Minibinder design against Probable glycine cleavage system H protein

Target sequence: MKVKDYDVPEDLLYTKDHEWVRLEAEEAVVGITHYAAEMLHDVVFVTLPSLGAKVEAGKAVANVESVKSVSDVFSPLSGVVTSVNQELTQHPELINQDPYGRGWFFRAKLTSLEAERGGLMDPSSYAKLLEELVAQEG

Starting binder sequence: GYIERQIREVERQIAPLEAERDVYLVELRALRKQWQAADKLGKAGDKEAKARADELEAQMDAVVAEVYKIKAKIQPLNEELKRLEAMLQ

In silico complex, binder last:
Amino acid sequence: MKVKDYDVPEDLLYTKDHEWVRLEAEEAVVGITHYAAEMLHDVVFVTLPSLGAKVEAGKAVANVESVKSVSDVFSPLSGVVTSVNQELTQHPELINQDPYGRGWFFRAKLTSLEAERGGLMDPSSYAKLLEELVAQEG
Amino acid sequence: GYIERQIREVERQIAPLEAERDVYLVELRALRKQWQAADKLGKAGDKEAKARADELEAQMDAVVAEVYKIKAKIQPLNEELKRLEAMLQ
């Protein structure tokens, strides 16, 4: 689905801080949404978590830097990092170009999914949030 | 062995480039802080602050260009690391 010009894939879960989650069995893939990437403008640098790092839902785990802004990326779910997207070290612009594909940040093996899943937004709920934000930008 | 030694040699070449890039990123963050203050005042109507924000944007763009030059030097070294790591499998 789309809100204005911003894509909201229907197979993902979201946070109010504009992170997305793809659930893959007992792992999750995490990134930032198309809307977040557009609000940052051209991304020039990213800091990713270390392999094996423990991440906690709602805590900062990565950082995205553009020319004019810096944003923390918060983990949507608790777990242990199993993989990071090393492409972003050299090509942080993939976050802008393909936020839901090649712009992924990290994978984590989840430790508290059952307890934490209810805090995530489905696509319709996230789209409603975006509709409000876009209306304020007018 | 030999492949692991080549990996460490490439990593040794990357490290000073990453340090140089990080110096520019520190510079960018300092400029951005000044830009944010000027931009806020400029949007509130302060014409001198607006001119200062425009000047800071030009400086920030110049620093980003230096970061991209360094990234271009790192890119072939990262490609060589990928090649060497594949040889260990």

All structures and outcomes below came from computational prediction rather than measurement, and real binding may differ.

1. R32L+N78Q was predicted to diminish binding relative to the starting design, which remained the template. Binder R32, on helix 1, had formed a salt bridge with target E65, hydrogen-bonded to the backbone of target S66 and V67, and lain against target E65, K68, S69 and V70. Binder N78, on helix 2, had only grazed target Q90. The candidate could not be placed reliably. Leucine cannot make arginine's polar contacts, making R32L the likelier cause, although the replacements were not separated.

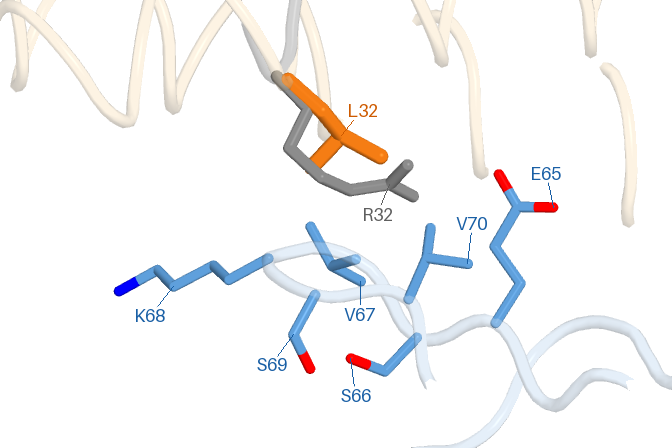
R32L overlaid on the template's pose near target E65 to V70, with the old side chain gray, the new one orange and target residues blue. Throughout, dashed lines are the polar contacts of just the one model drawn; a bond that most other predictions lack is treated as absent in the text.

2. I3V left predicted affinity essentially unchanged and was not kept. Neither isoleucine nor the smaller valine made lasting contact with the target from this spot near the start of the binder's helix 1.

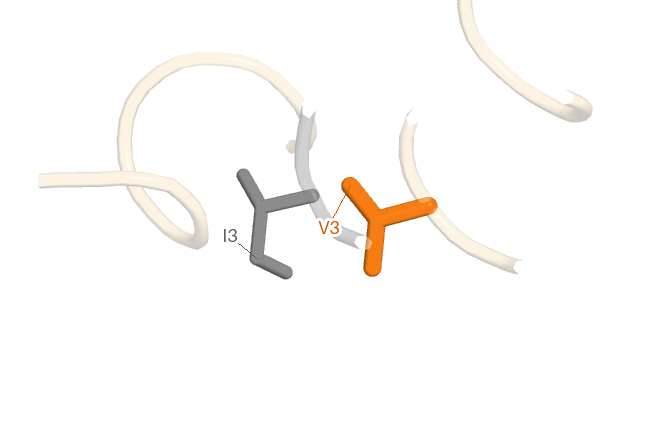
I3V, with no target residue near enough to be drawn.

3. With R29H, computed binding went down, and the template stayed. Binder R29, on helix 1, had rested against target E65 and formed a salt bridge with it, whereas the candidate had no dependable pose. Histidine is shorter and mostly neutral, so it probably could not sustain that charge pairing.

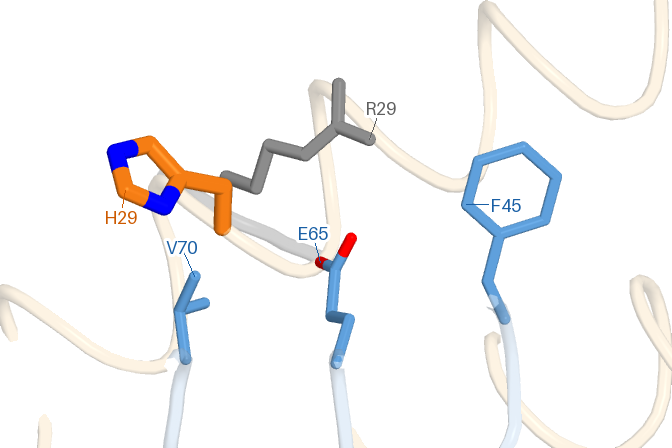
R29H overlaid on the template's pose, with target F45, E65 and V70.

4. R21K made little difference to predicted affinity and was set aside. Binder R21, on helix 1, had leaned on the ring of target F45, while lysine found no consistent partner. Binder Q75 also lost contact with target Q90. Neither contact appeared to be essential.

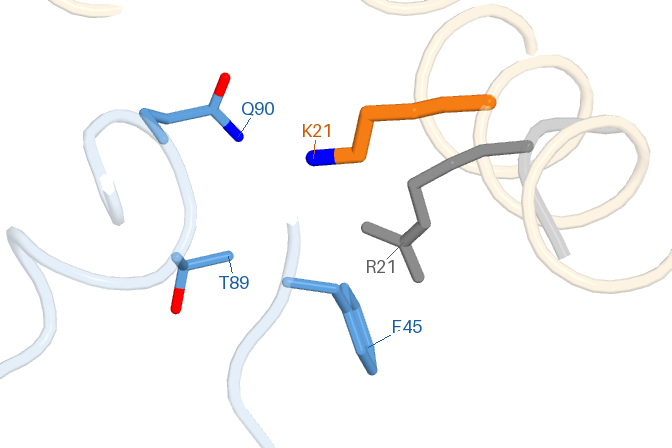
R21K with target F45, T89 and Q90.

5. Computed binding held about level with L25I, which was not adopted. Both isomers packed against target F45 from the binder's helix 1, suggesting that the aromatic ring accepted either hydrophobic shape. On helix 2, binder I74 took over from Q75 in touching target Q90.

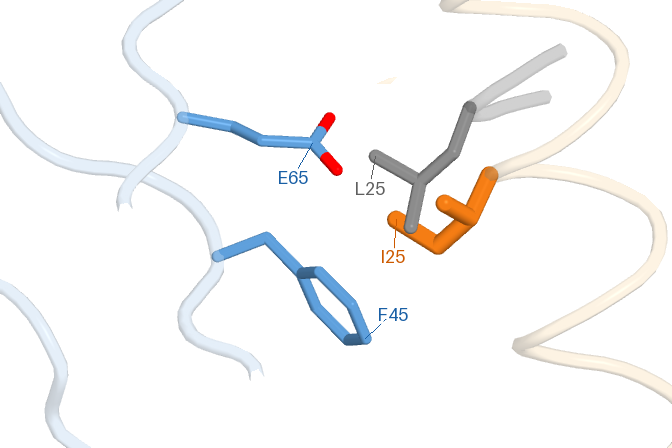
L25I with target F45 and E65.

6. V67I+Q75A was predicted to improve binding and became the template. Both positions lay on the binder's helix 2. Neither valine nor isoleucine at binder position 67 contacted the target consistently, and A75 only brushed target Q90, where Q75 had packed against it. These contacts did not explain the gain. Alanine's preference for helices may have helped, but neither replacement was tested alone.

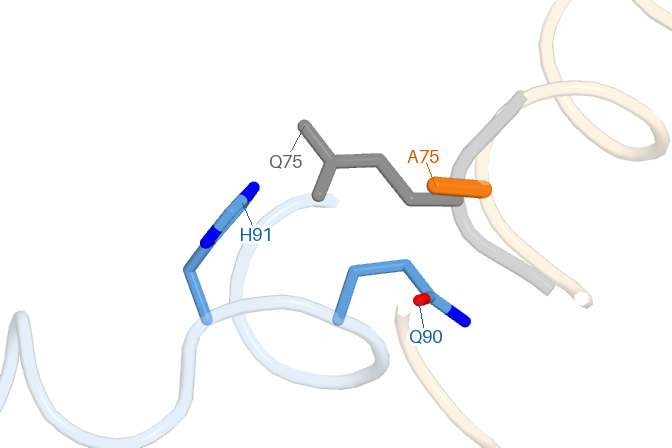
Q75A with target Q90 and H91.

7. For N78A, predicted affinity was about the same, so the template was retained. Binder N78 had made only glancing contact with target Q90, and alanine made none that persisted. Binder K71 meanwhile traded a hydrogen bond to the backbone of target V44 for one to the backbone of target Q90, and also packed against that residue, with no evident net benefit.

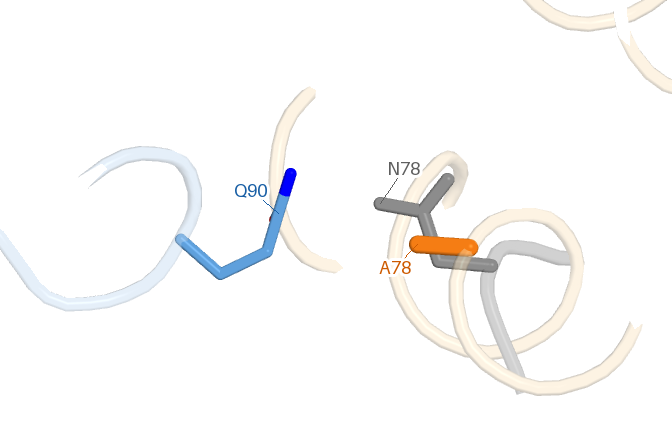
N78A with target Q90.

8. M60F was predicted to impair binding severely and was dropped. Binder M60, on helix 2, had nestled against V67 and K68 in a target loop. With phenylalanine, no trustworthy binding arrangement emerged. A flexible methionine can bend around such a loop, whereas a broad, rigid ring probably fitted it poorly.

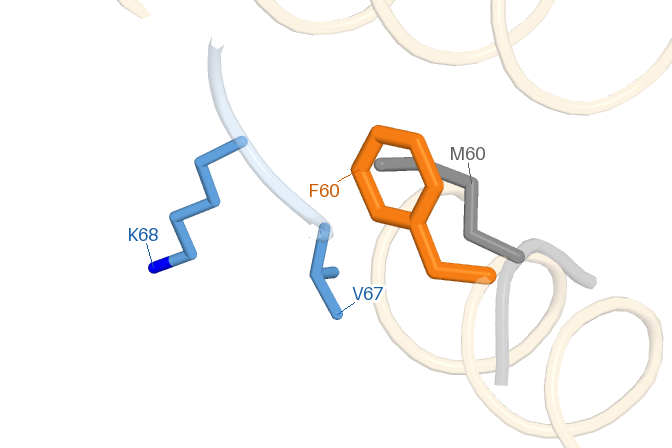
M60F with target V67 and K68.

9. With K71L, predicted affinity increased substantially, and this candidate became the template. Binder K71, on helix 2, had hydrogen-bonded to the backbone of target V44 and touched target P92. Leucine gave up the hydrogen bond and packed against both target Q90 and P92. Binder L28 now reached target V67 and binder I67 reached target V44, although binder D61 came close to the like-charged target D42. Leucine probably suited the nonpolar proline ring and let the helices settle closer, without the cost of partly burying a charge.

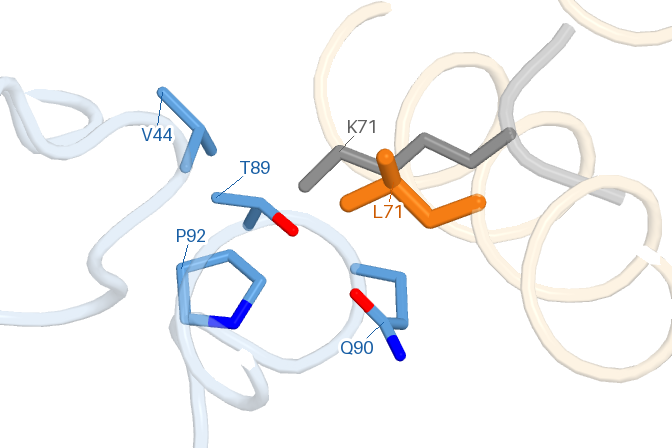
K71L with target V44, T89, Q90 and P92.

10. Computed binding went down sharply with R32N+V64M, and neither replacement was kept. Binder R32 had held target E65 and the backbone of target S66 and V67, while binder V64, on helix 2, had sat against target V44 and V67. The candidate's position on the target was uncertain. Asparagine lacks arginine's reach and charge, and methionine may have crowded the valines; either could have been responsible.

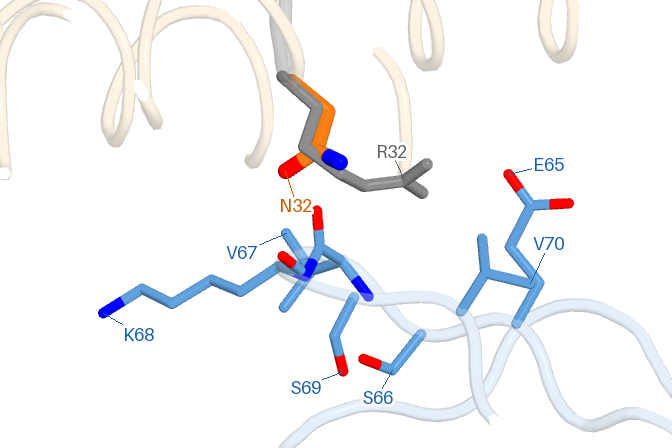
R32N overlaid on the template's pose, with target E65 to V70.

11. Predicted affinity was far lower for R32K+I67R, leaving the template in place. The pair removed the arginine that gripped the target's E65 to S69 stretch, along with the isoleucine packed against target V44, and no reliable pose resulted. Lysine retains the charge but lacks arginine's flat, branched hydrogen-bonding group, while R67 would have brought a charge up against a hydrophobic side chain. Their separate effects were unresolved.

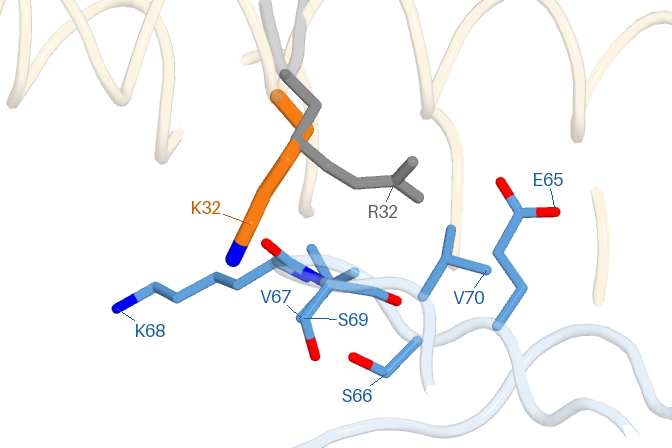
R32K overlaid on the template's pose, with target E65 to V70.

12. K82N had no appreciable effect on computed binding and was not carried forward. This position, late in the binder's helix 2, had no stable contact with the target as either lysine or asparagine, which probably made its charge unimportant.

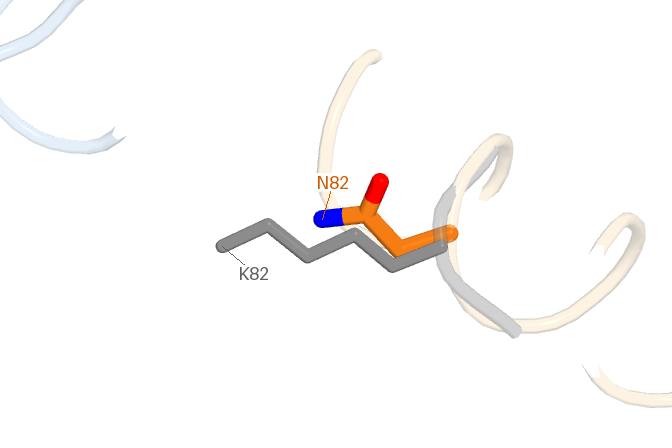
K82N, with no target residue within drawing range.

13. R29F+M60F was predicted to diminish binding greatly and was discarded. Binder F29 still touched target E65 but could not form the salt bridge, and binder F60 kept target V67 while losing target K68. Binder R32 lost its packing on target E65 and its hydrogen bond to the backbone of target V67, and binder V64 also parted from that valine. New packing of binder L25 and L28 on target V44, and of binder R32 on target V67, apparently did not compensate. M60F had already been damaging alone in an earlier template, so the share due to R29F was unclear.

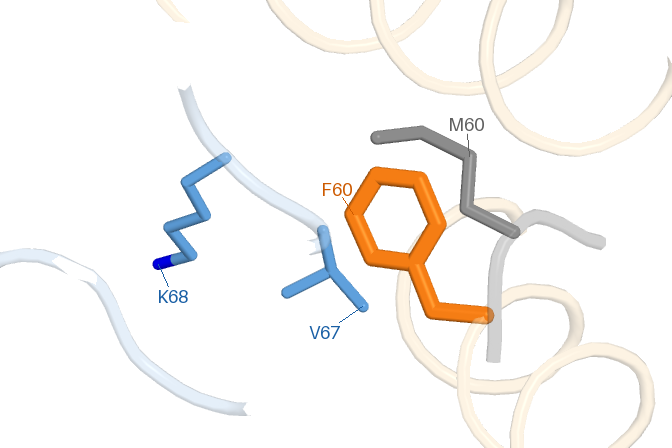
M60F with target V67 and K68.

14. N78A, now made in the template containing L71, was predicted to boost binding and was carried forward. Here binder N78 had both hydrogen-bonded to and packed against target Q90, and alanine retained only the packing. The lost bond did not account for a gain, but a small, helix-favoring residue may have fitted more comfortably. The same replacement had been neutral in candidate 7, so its value seemed to depend on the arrangement that came with K71L.

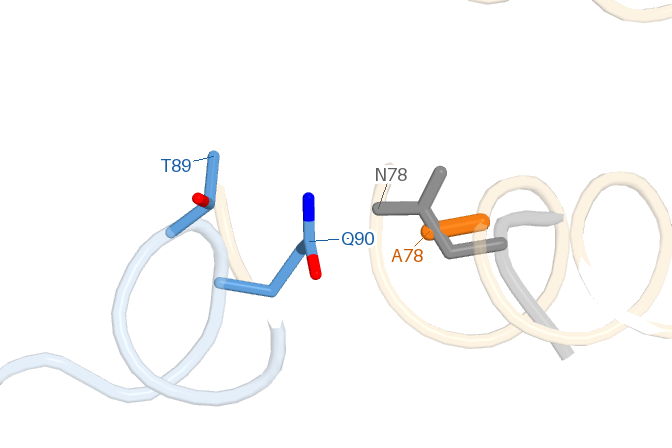
N78A with target T89 and Q90.

15. Predicted affinity decreased steeply with L28K, and the template was unchanged. Binder L28, on helix 1, had packed against target V67. Lysine kept that contact and added packing and a salt bridge with target E65, plus a hydrogen bond to the backbone of target S66. Binder R32 lost those very interactions, gaining only a contact with target V70. The lysine thus appeared to compete with the arginine, and contacts that looked favorable in isolation displaced a better arrangement.

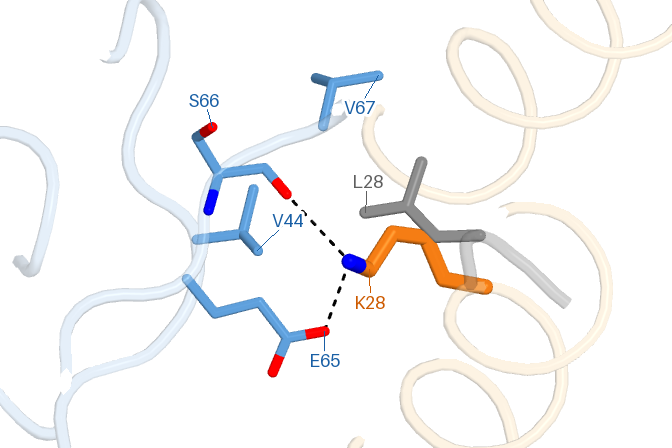
L28K with target V44, E65, S66 and V67.

16. K82N, applied to the current template, again left computed binding much as it was and was not retained. As before, neither side chain at this binder position engaged the target consistently.

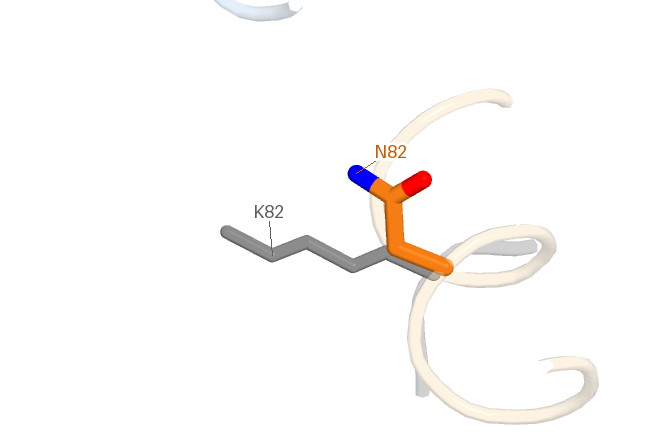
K82N, with no target residue close enough to show.

17. R32K+Y68W was predicted to impair binding heavily and was not adopted. Binder R32 had supplied its usual bonds to target E65, S66 and V67. Binder Y68, on helix 2, had hydrogen-bonded to the backbone of target V43 and packed against target V44 and E93. The candidate could not be positioned with confidence. Tryptophan is bulkier and lacks tyrosine's hydroxyl, and lysine probably could not reproduce arginine's bonding pattern, but the loss could not be assigned to either alone.

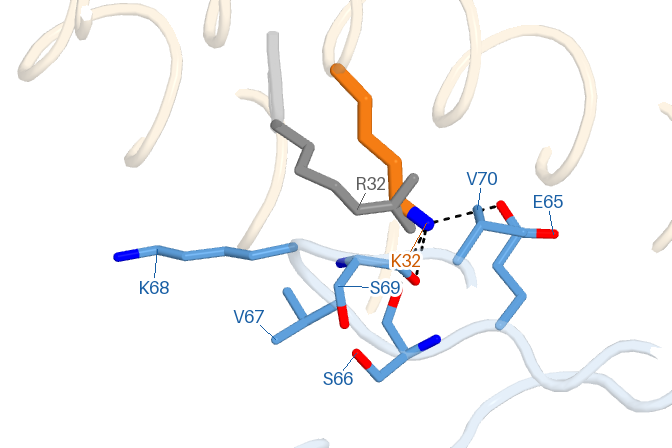
R32K overlaid on the template's pose, with target E65 to V70.

The best design was candidate 14, carrying V67I+K71L+Q75A+N78A. Its predicted affinity was far higher than that of the starting design, and its interface was modelled with confidence.

Final binder sequence: GYIERQIREVERQIAPLEAERDVYLVELRALRKQWQAADKLGKAGDKEAKARADELEAQMDAVVAEIYKILAKIAPLAEELKRLEAMLQ

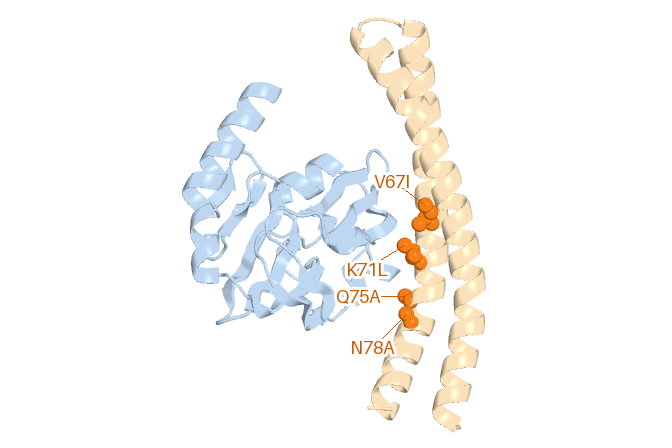
The final complex, with the target pale blue, the binder pale orange and side chains differing from the start shown as orange spheres.

Around target E65 to S69, the predictions favored arginines at binder positions 29 and 32, both pairing with target E65 and the latter also bonding to the loop backbone. Every candidate that replaced either had lower predicted affinity, although R32 was never changed alone. Binder W35, E57 and M60 lay against target K68, with flexible methionine preferred to phenylalanine at position 60.

Against target V44 and V67, the favored design used aliphatic side chains at binder positions 28, 60, 64 and 67, while binder Y68 combined packing on target V44 with a hydrogen bond to the backbone of target V43. The contact with target F45 was more tolerant, accepting leucine or isoleucine at binder position 25 and not requiring binder R21. Beside target Q90 and P92, the predictions favored leucine at binder position 71, the largest gain from a single replacement, followed by alanine at 78. Alanine at 75 was part of a favorable pair.

Overall, the predictions favored preserving the arginine network and surrounding it with modestly sized nonpolar side chains. They argued against an aromatic ring at binder position 60, a competing lysine at 28, and loss of the positive charge at 29.